Designing a minibinder against a DUF3251 protein

Our target is a DUF3251 domain-containing protein from Flavobacteriaceae, possibly a single domain of it. The site is an exposed β-strand, along with neighbouring strands and loops that carry aromatic and charged side chains.

Target sequence: MNKLIIITLLTLLISSCTDINQTENKIAEIENLRAENDSLKKIVSEIKNKYVFDSLTVRDIPSYKNSYELNSNIAGEIVFVGYNKDKQNTSIIMIDSISYNPKKLYNPDTLKLKNGGFHYVKKMDAERVYWKMEIQTEHQYGKKFEGILTNAAQVKIN

Starting binder, 64 residues: MEITIEKQLSDTVTIRLVIRYDDDGNVTSIERLVIKLADDSDELAEEALELIEELGEAAFDANN

Structure prediction before any mutation:
Amino acid sequence: MNKLIIITLLTLLISSCTDINQTENKIAEIENLRAENDSLKKIVSEIKNKYVFDSLTVRDIPSYKNSYELNSNIAGEIVFVGYNKDKQNTSIIMIDSISYNPKKLYNPDTLKLKNGGFHYVKKMDAERVYWKMEIQTEHQYGKKFEGILTNAAQVKIN
Amino acid sequence: MEITIEKQLSDTVTIRLVIRYDDDGNVTSIERLVIKLADDSDELAEEALELIEELGEAAFDANN
Repeated sequence: MNKLIIITLLTLLISSCTDINQTENKIAEIENLRAENDSLKKIVSEIKNKYVFDSLTVRDIPSYKNSYELNSNIAGEIVFVGYNKDKQNTSIIMIDSISYNPKKLYNPDTLKLKNGGFHYVKKMDAERVYWKMEIQTEHQYGKKFEGILTNAAQVKIN
Repeated sequence: MEITIEKQLSDTVTIRLVIRYDDDGNVTSIERLVIKLADDSDELAEEALELIEELGEAAFDANN
């Protein structure tokens, strides 16, 4: 009779110790997951303040002349160009004008992305010529870039 | 030759002006950019656009 009571008490004690250990292991796992989550949130927050691109190319921007003299210099600028292949929220739109409240683009012409670049043509059909663009790019993990480019050029006057 | 002028007007609006000259020192082209970083900055961005366009015209007129 005493042996059965002792075995029953030992079984209850073993079961109680097993439950406590499982609970402590669960609590430690939750604390580790929380710490990892906090670390990942910090990384995501830091990236959100940066411009994010999924692709990269290189452009050469030379200062070409029609001809060169012997011993003269050729110069240029190599630039890295980031872009997004999927074109989500990336656009360059040629416009005649823009108004605000609400924002409206007048006579818009959306340019097509090709190999990280957008091509445009403007005819010099006056002494001074103007052309304007709305520029936007955004990636879901980074910050948005938005701008208005207003360019002008004039014919040589001499 | 070119001259670049960039100025941050606020935390959310920046302007950039690039003036290009020929070999004789005449202004040949002007690039003007307004960068807006927040949707609630439309009024300042509009004022910045007007300003930078006026500055570009003055640069053309001063050298021509």

The binder lays its third strand along the target's strand, while its helix reaches across to the target's Tyr100, Lys132, Tyr130 and Arg128. Every structure and every change in binding here comes from a model's prediction, and none is measured.

Each trial mutates the best binder so far, which we call the reference, and is compared with it. Mutated residues always belong to the binder; Tyr51 and all residues numbered above 64 belong to the target.

Trial 1. We begin with Thr28 to Ser, Arg32 to Ser and Glu43 to Asp. On the strand, Thr28 pairs backbone to backbone with the target's Gln154, and Arg32 makes several hydrogen bonds to Thr150. Glu43, on the helix, has no steady contact. The modelled interface improves, and this becomes the reference. Both serines keep the backbone pairing, Arg32's extra bonds disappear, and Asp43 hydrogen-bonds to Asn101. Smaller side chains may ease the fit, but we cannot separate the mutations.

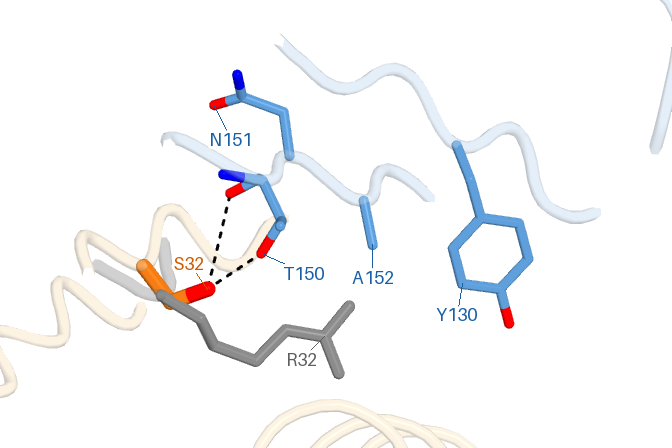
Arg32 to Ser near the target's Thr150, with the old side chain gray, the new one orange and target residues blue. Each close-up shows one of several predicted models, with close polar atoms joined by dashes; the discussion ignores those that don't recur across predictions.

Trial 2. Next come Asp42 to Glu and Phe60 to Leu, both on the helix. Asp42 rests against Tyr100, and Phe60 against Arg128, Ala152, Ala153 and Gln154. Predicted binding is essentially unchanged, so the reference stays. Glu42 still meets Tyr100, and Leu60 still touches Arg128 and Gln154, suggesting that an aliphatic side chain can replace the ring.

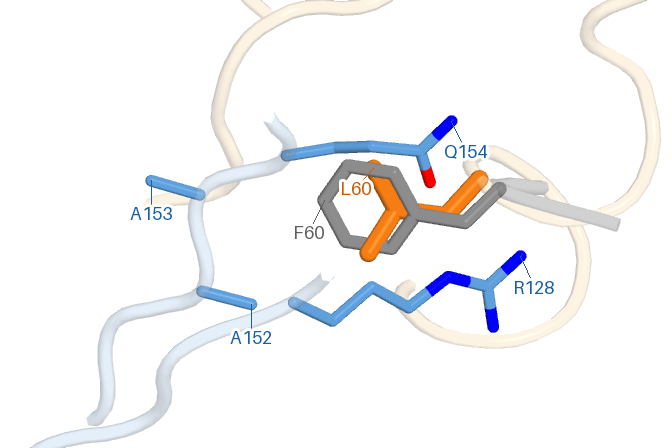
Phe60 to Leu beside the target's Arg128, Ala152, Ala153 and Gln154.

Trial 3. Now we take Ile30 to Thr, at a strand position whose backbone pairs with Ala152. The mutation is computed to be favorable, and we carry it forward. The pairing persists, while on the helix Glu53 gains a hydrogen bond to Thr150 and Glu57 packs against Tyr130. Threonine keeps the β-branching that suits a strand, and its smaller, polar side chain may let the helix settle against the target.

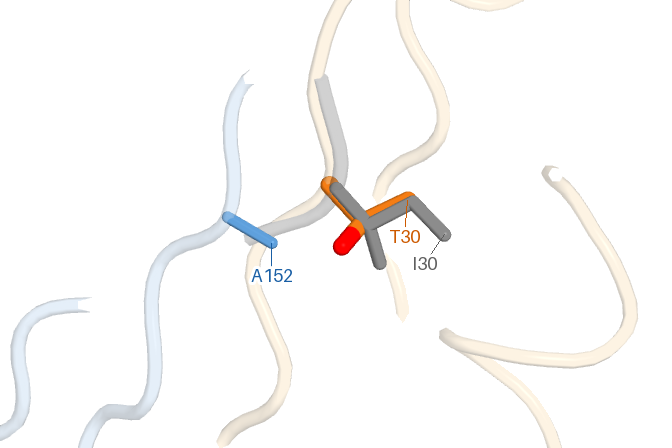
Ile30 to Thr opposite the target's Ala152.

Trial 4. Three helix residues change: Ala45 to Arg, Leu49 to Gln and Glu53 to Arg. Ala45 grazes Tyr100, Leu49 lies against Ile148, and Glu53 both bonds to Thr150 and forms a salt bridge with Lys132. The variant is a far poorer predicted binder. Arg45 gains bonds to Tyr100 and Glu146, and Gln49 still reaches Ile148, but Arg53 holds no steady contact. Reversing the charge near Lys132 and putting an amide against a hydrophobic residue probably outweigh the gains.

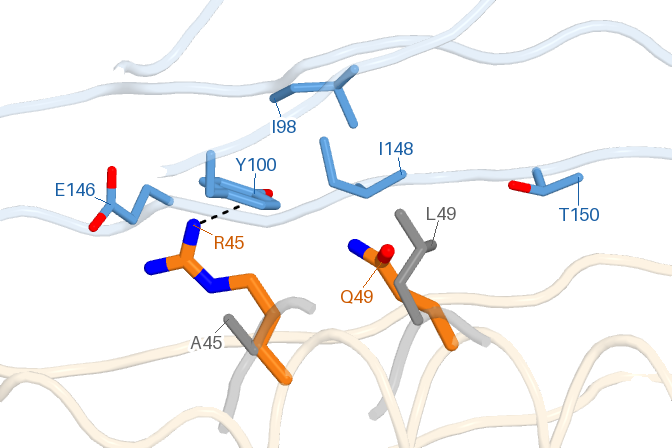
Leu49 to Gln and Ala45 to Arg near the target's Tyr100, Glu146 and Ile148.

Trial 5. Consider Thr30 to Val, again where the strand pairs with Ala152. This is predicted to impair binding. The backbone pairing survives, but the helix contacts gained in trial 3 vanish. Valine has nearly threonine's shape, with a methyl replacing the hydroxyl, so the hydroxyl seems to matter, although it shows no direct bond to the target.

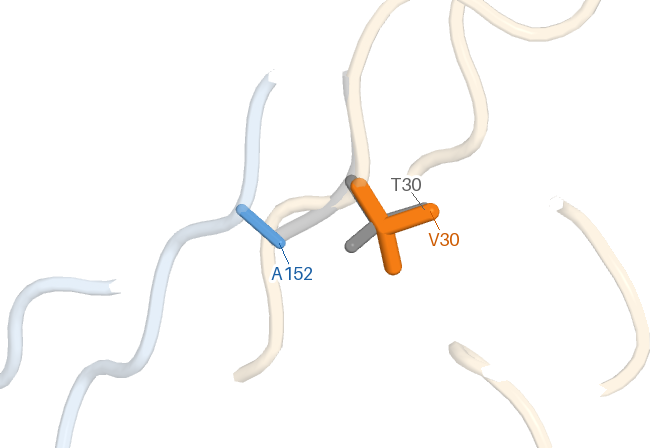
Thr30 to Val opposite the target's Ala152.

Trial 6. Here Ile35 to Phe accompanies Phe60 to Leu. Ile35, on the strand, contacts Phe145, while Phe60 lies against Arg128, Ala152 and Gln154. The modelled interface fares about the same, and we keep the reference. Phe35 spreads over the target's Tyr51, Phe145 and Glu146, and Leu60 loses touch with Ala152. Both positions appear to accept either hydrophobic residue.

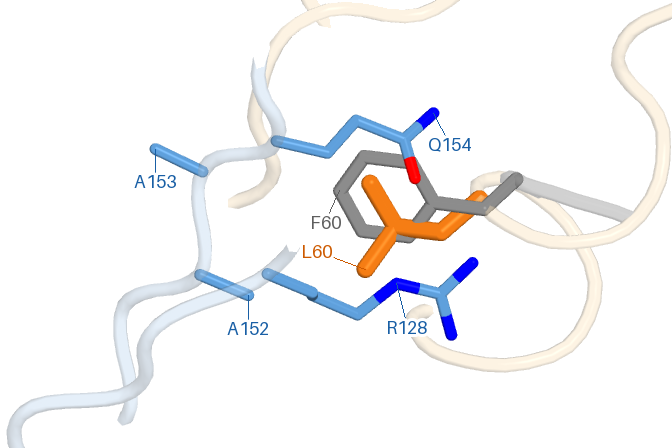
Phe60 to Leu among the target's Arg128, Ala152, Ala153 and Gln154.

Trial 7. The mutations are Thr30 to Asn, Leu37 to Arg and Glu57 to Leu. Thr30 pairs with Ala152, and Leu37, at the strand's end, touches the target's Tyr51. Glu57 forms a salt bridge with Arg128 and a hydrogen bond with Tyr130. The modelled interface deteriorates sharply. Asn30 keeps the pairing, but Arg37 sits near the like charge of Lys143, and Leu57 makes only glancing contact. Repulsion and the lost polar bonds are both plausible causes.

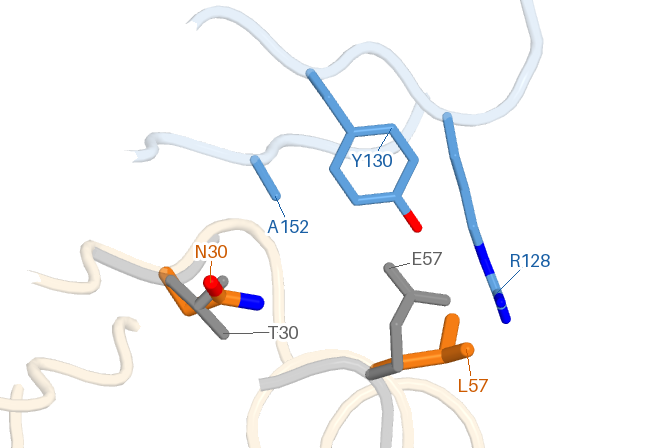
Thr30 to Asn and Glu57 to Leu near the target's Arg128, Tyr130 and Ala152.

Trial 8. We turn to Ser29 to Val, Val34 to Pro and Asp42 to Trp. Ser29 touches Ala153, Val34 pairs with Ile148 in mid-strand, and Asp42 leans on Tyr100. The combination is computed to be strongly unfavorable. Val29 hardly meets the target, and Trp42 contacts Tyr100 and Asn101. Pro34 finds hydrophobic neighbours but loses its backbone pairing, as does the binder's Lys36. Proline has no amide hydrogen to donate, making it the likeliest cause.

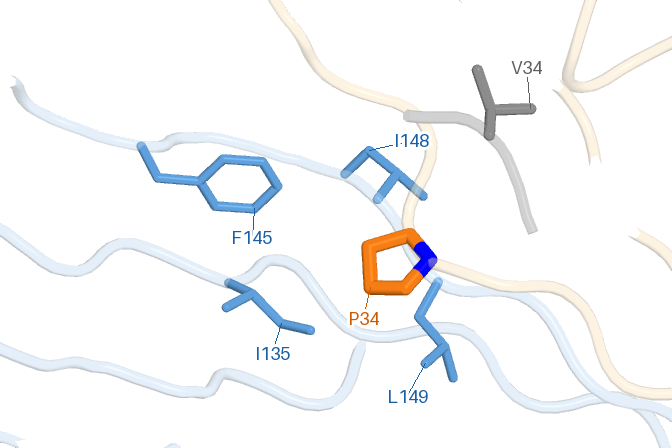
Val34 to Pro near the target's Phe145, Ile148 and Leu149, with the old binder laid onto the new pose.

Trial 9. This time we have Leu37 to Phe and Phe60 to Pro. Leu37 contacts the target's Tyr51, and Phe60 covers Arg128, Ala152 and Gln154. Predicted binding is severely impaired. The model cannot place the binder reliably, so we have no new contacts to read. Proline may disrupt the end of the helix, though this pair cannot establish that.

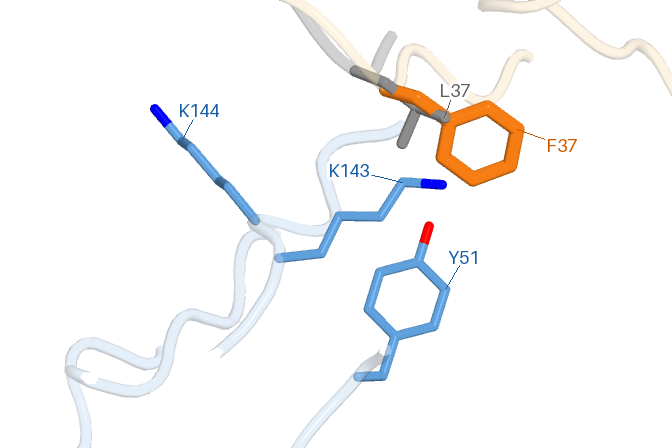
Leu37 to Phe near the target's Tyr51, Lys143 and Lys144.

Trial 10. Take Ser28 to Phe and Ser32 to Tyr, where the strand pairs with Gln154 and Thr150 respectively. We get a much poorer predicted binder. Both pairings remain, and Tyr32 packs against Thr150, but the binder's Glu53 loses its hold on that residue. The ring may crowd the helix away, and Phe28 may add to the cost.

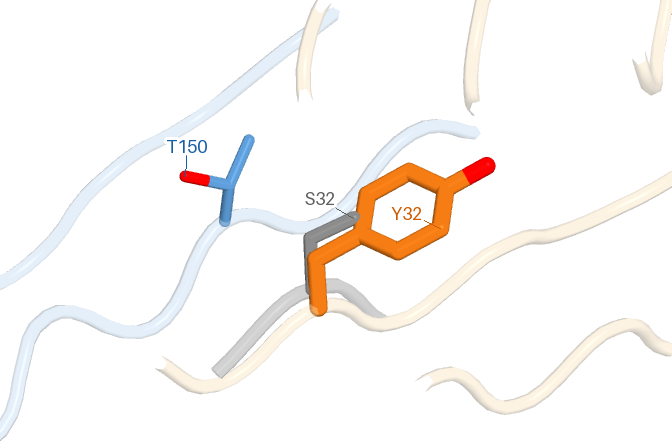
Ser32 to Tyr beside the target's Thr150.

Trial 11. Asp43 to Glu restores the starting residue at a helix position that hydrogen-bonds to Asn101. The change is computed to be neutral, and Asp43 stays. Glu43 only brushes Asn101, so that bond seems dispensable, and the gain in trial 1 more likely came from one or both serines.

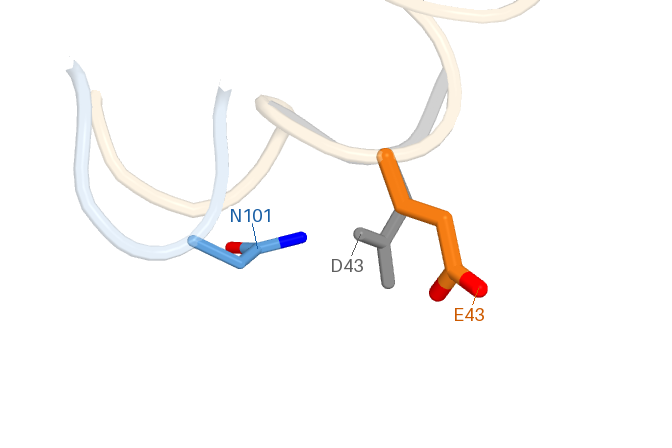
Asp43 to Glu beside the target's Asn101.

Trial 12. On the strand, we make Leu33 to Ile and Leu37 to Phe. These leucines contact the target's Leu149 and Tyr51, respectively. The modelled interface deteriorates. Ile33 still meets Leu149 and Phe37 touches Tyr51 and Lys143, while the binder's Glu53 lets go of Thr150. Either mutation could be responsible. Since Phe37 allows a defined pose here, Pro60 looks the likelier problem in trial 9.

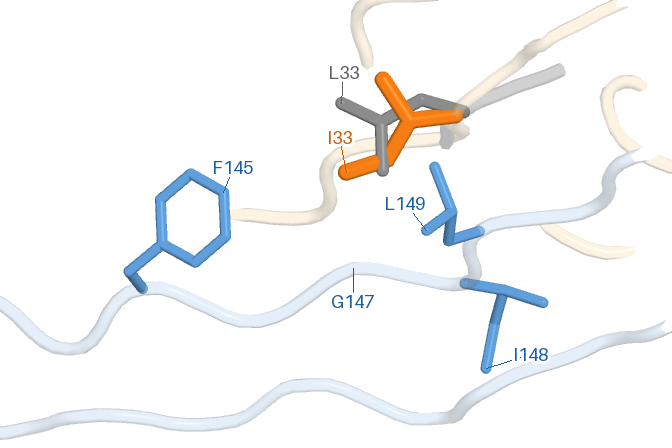
Leu33 to Ile near the target's Phe145, Gly147 and Leu149.

Trial 13. Now come Ser28 to Gly, Asp42 to Glu and Phe60 to Arg. Ser28 pairs with Gln154, Asp42 touches Tyr100, and Phe60 sits against Arg128, Ala152 and Gln154. Together they are predicted to impair binding greatly. Gly28 keeps its pairing and Glu42 adds a bond to Asn101's backbone, but Arg60 brings positive charge close to Arg128. Glu42 was tolerated in trial 2, so suspicion falls on that repulsion and on glycine loosening the strand.

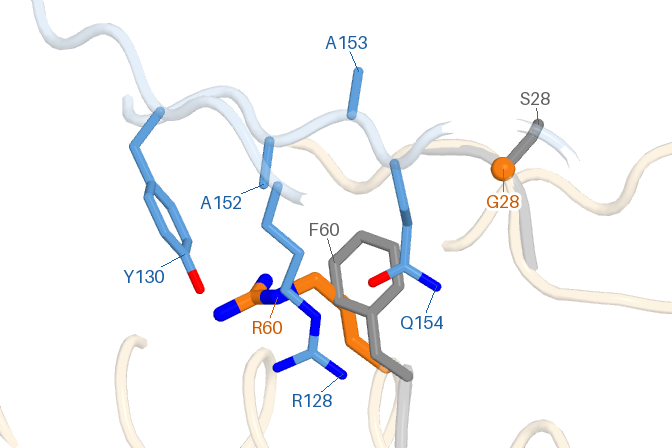
Phe60 to Arg and Ser28 to Gly near the target's Arg128, Tyr130 and Gln154.

Trial 14. We try Leu33 to Ile alone, at the strand position that contacts Leu149. It is computed to be unfavorable, which could account for trial 12. Ile33 keeps Leu149 and also touches Gly147, so the contacts do not explain the decline. Branching nearer the backbone may fit less well here.

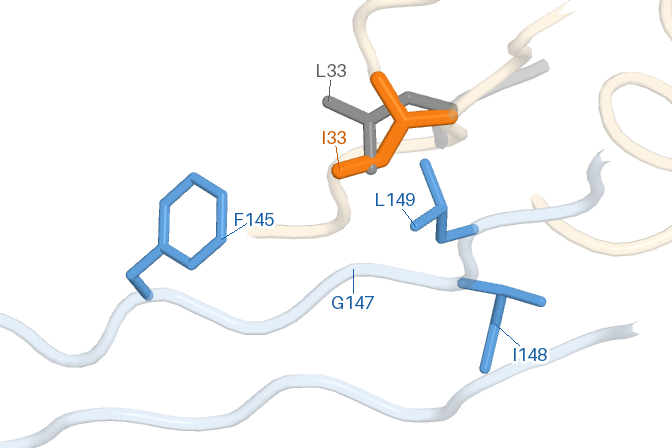
Leu33 to Ile alongside the target's Gly147 and Leu149.

Trial 15. Here we combine Ile35 to Phe with Leu37 to Pro. Ile35 contacts Phe145, and Leu37 the target's Tyr51. The result is a better predicted binder and our new reference. Phe35 stays on Phe145, Pro37 meets Lys143, and the binder's Ala38 gains backbone pairing with Lys144; Asp43 loses its bond to Asn101. Proline may shape the strand's exit so that the pairing extends. Phe35 brought no evident gain in trial 6, though neither mutation is tested alone.

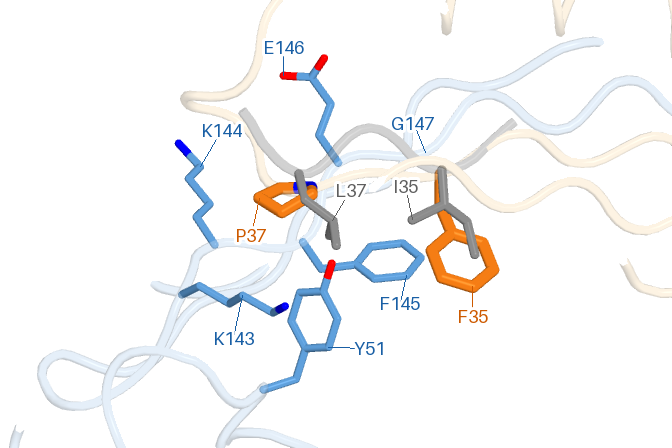
Ile35 to Phe and Leu37 to Pro near the target's Tyr51, Lys143, Lys144 and Phe145.

Trial 16. The mutations are Lys36 to Tyr and Glu53 to Asp. Lys36 holds Glu146 through both backbone pairing and a salt bridge, while Glu53 engages Lys132 and Thr150. The modelled interface deteriorates markedly. Tyr36 keeps the pairing without the salt bridge, and the shorter Asp53 keeps Lys132 without reaching Thr150. The binder's Ala38 also loses its pairing with Lys144. These losses probably add up.

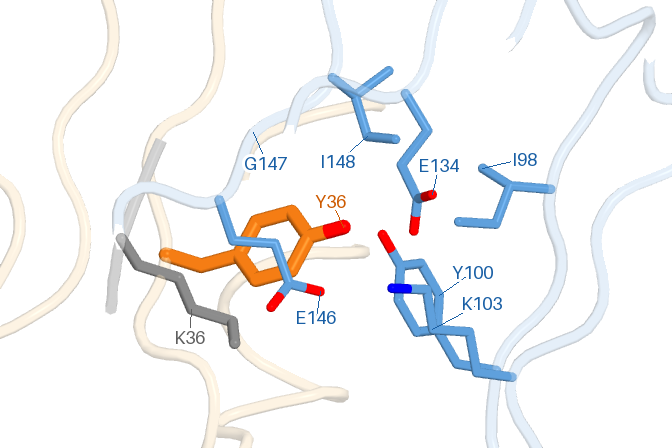
Lys36 to Tyr near the target's Tyr100, Glu146 and Ile148.

Trial 17. We make Asp22 to Glu, Asp42 to Tyr and Glu57 to Val. Asp22, in a loop, skims Lys156. Asp42 touches Tyr100 and lies near the like charge of Glu146, and Glu57 bonds to Arg128 and Tyr130. The set is computed to be highly unfavorable. No dependable pose emerges, so any explanation is tentative, but valine cannot make Glu57's polar bonds and suits a helix poorly.

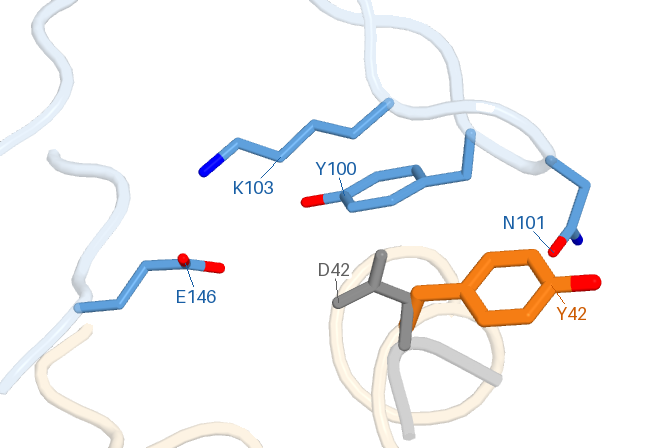
Asp42 to Tyr near the target's Tyr100, Asn101 and Glu146, with the variant laid onto the earlier design's pose.

The best design overall comes from trial 15. It carries Ser28, Thr30, Ser32, Phe35, Pro37 and Asp43, and is a far better predicted binder than the start, with a confidently modelled interface.

Final binder: MEITIEKQLSDTVTIRLVIRYDDDGNVSSTESLVFKPADDSDDLAEEALELIEELGEAAFDANN

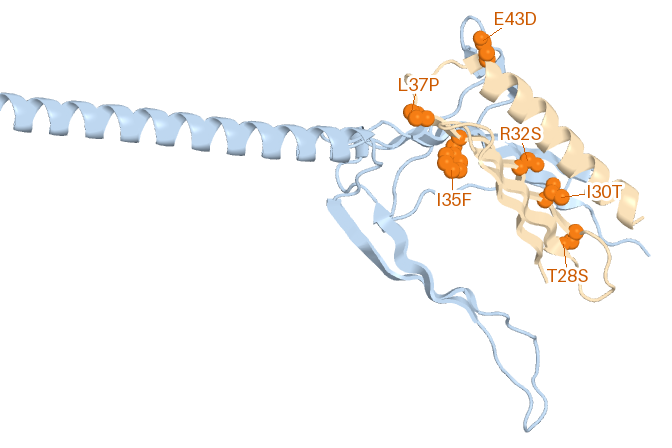
The final complex, with the target pale blue, the binder pale orange and side chains that differ from the start as orange spheres.

So what does this target want? The predictions favor an unbroken strand pairing, with binder positions 28, 30, 32, 34, 36 and 38 opposite the target's Gln154, Ala152, Thr150, Ile148, Glu146 and Lys144. They favor serines at 28 and 32, threonine over isoleucine or valine at 30, and leucine over isoleucine at 33, against Leu149. At the strand's end, they favor Phe35 against Phe145 together with Pro37.

Around that strand, the favored designs match the target's charges: binder Lys36 meets Glu146, Glu53 meets Lys132 and Thr150, and Glu57 meets Arg128 and Tyr130. Hydrophobic residues complete the helix face, with Leu49 against Ile148 and phenylalanine or leucine at 60.

The predictions argue against proline in mid-strand or at 60, aromatic rings at 28 and 32, positive charge near the target's Arg128, Lys132 or Lys143, and removing the salt bridges. Those warnings come from combined mutations, so the share of each remains an inference.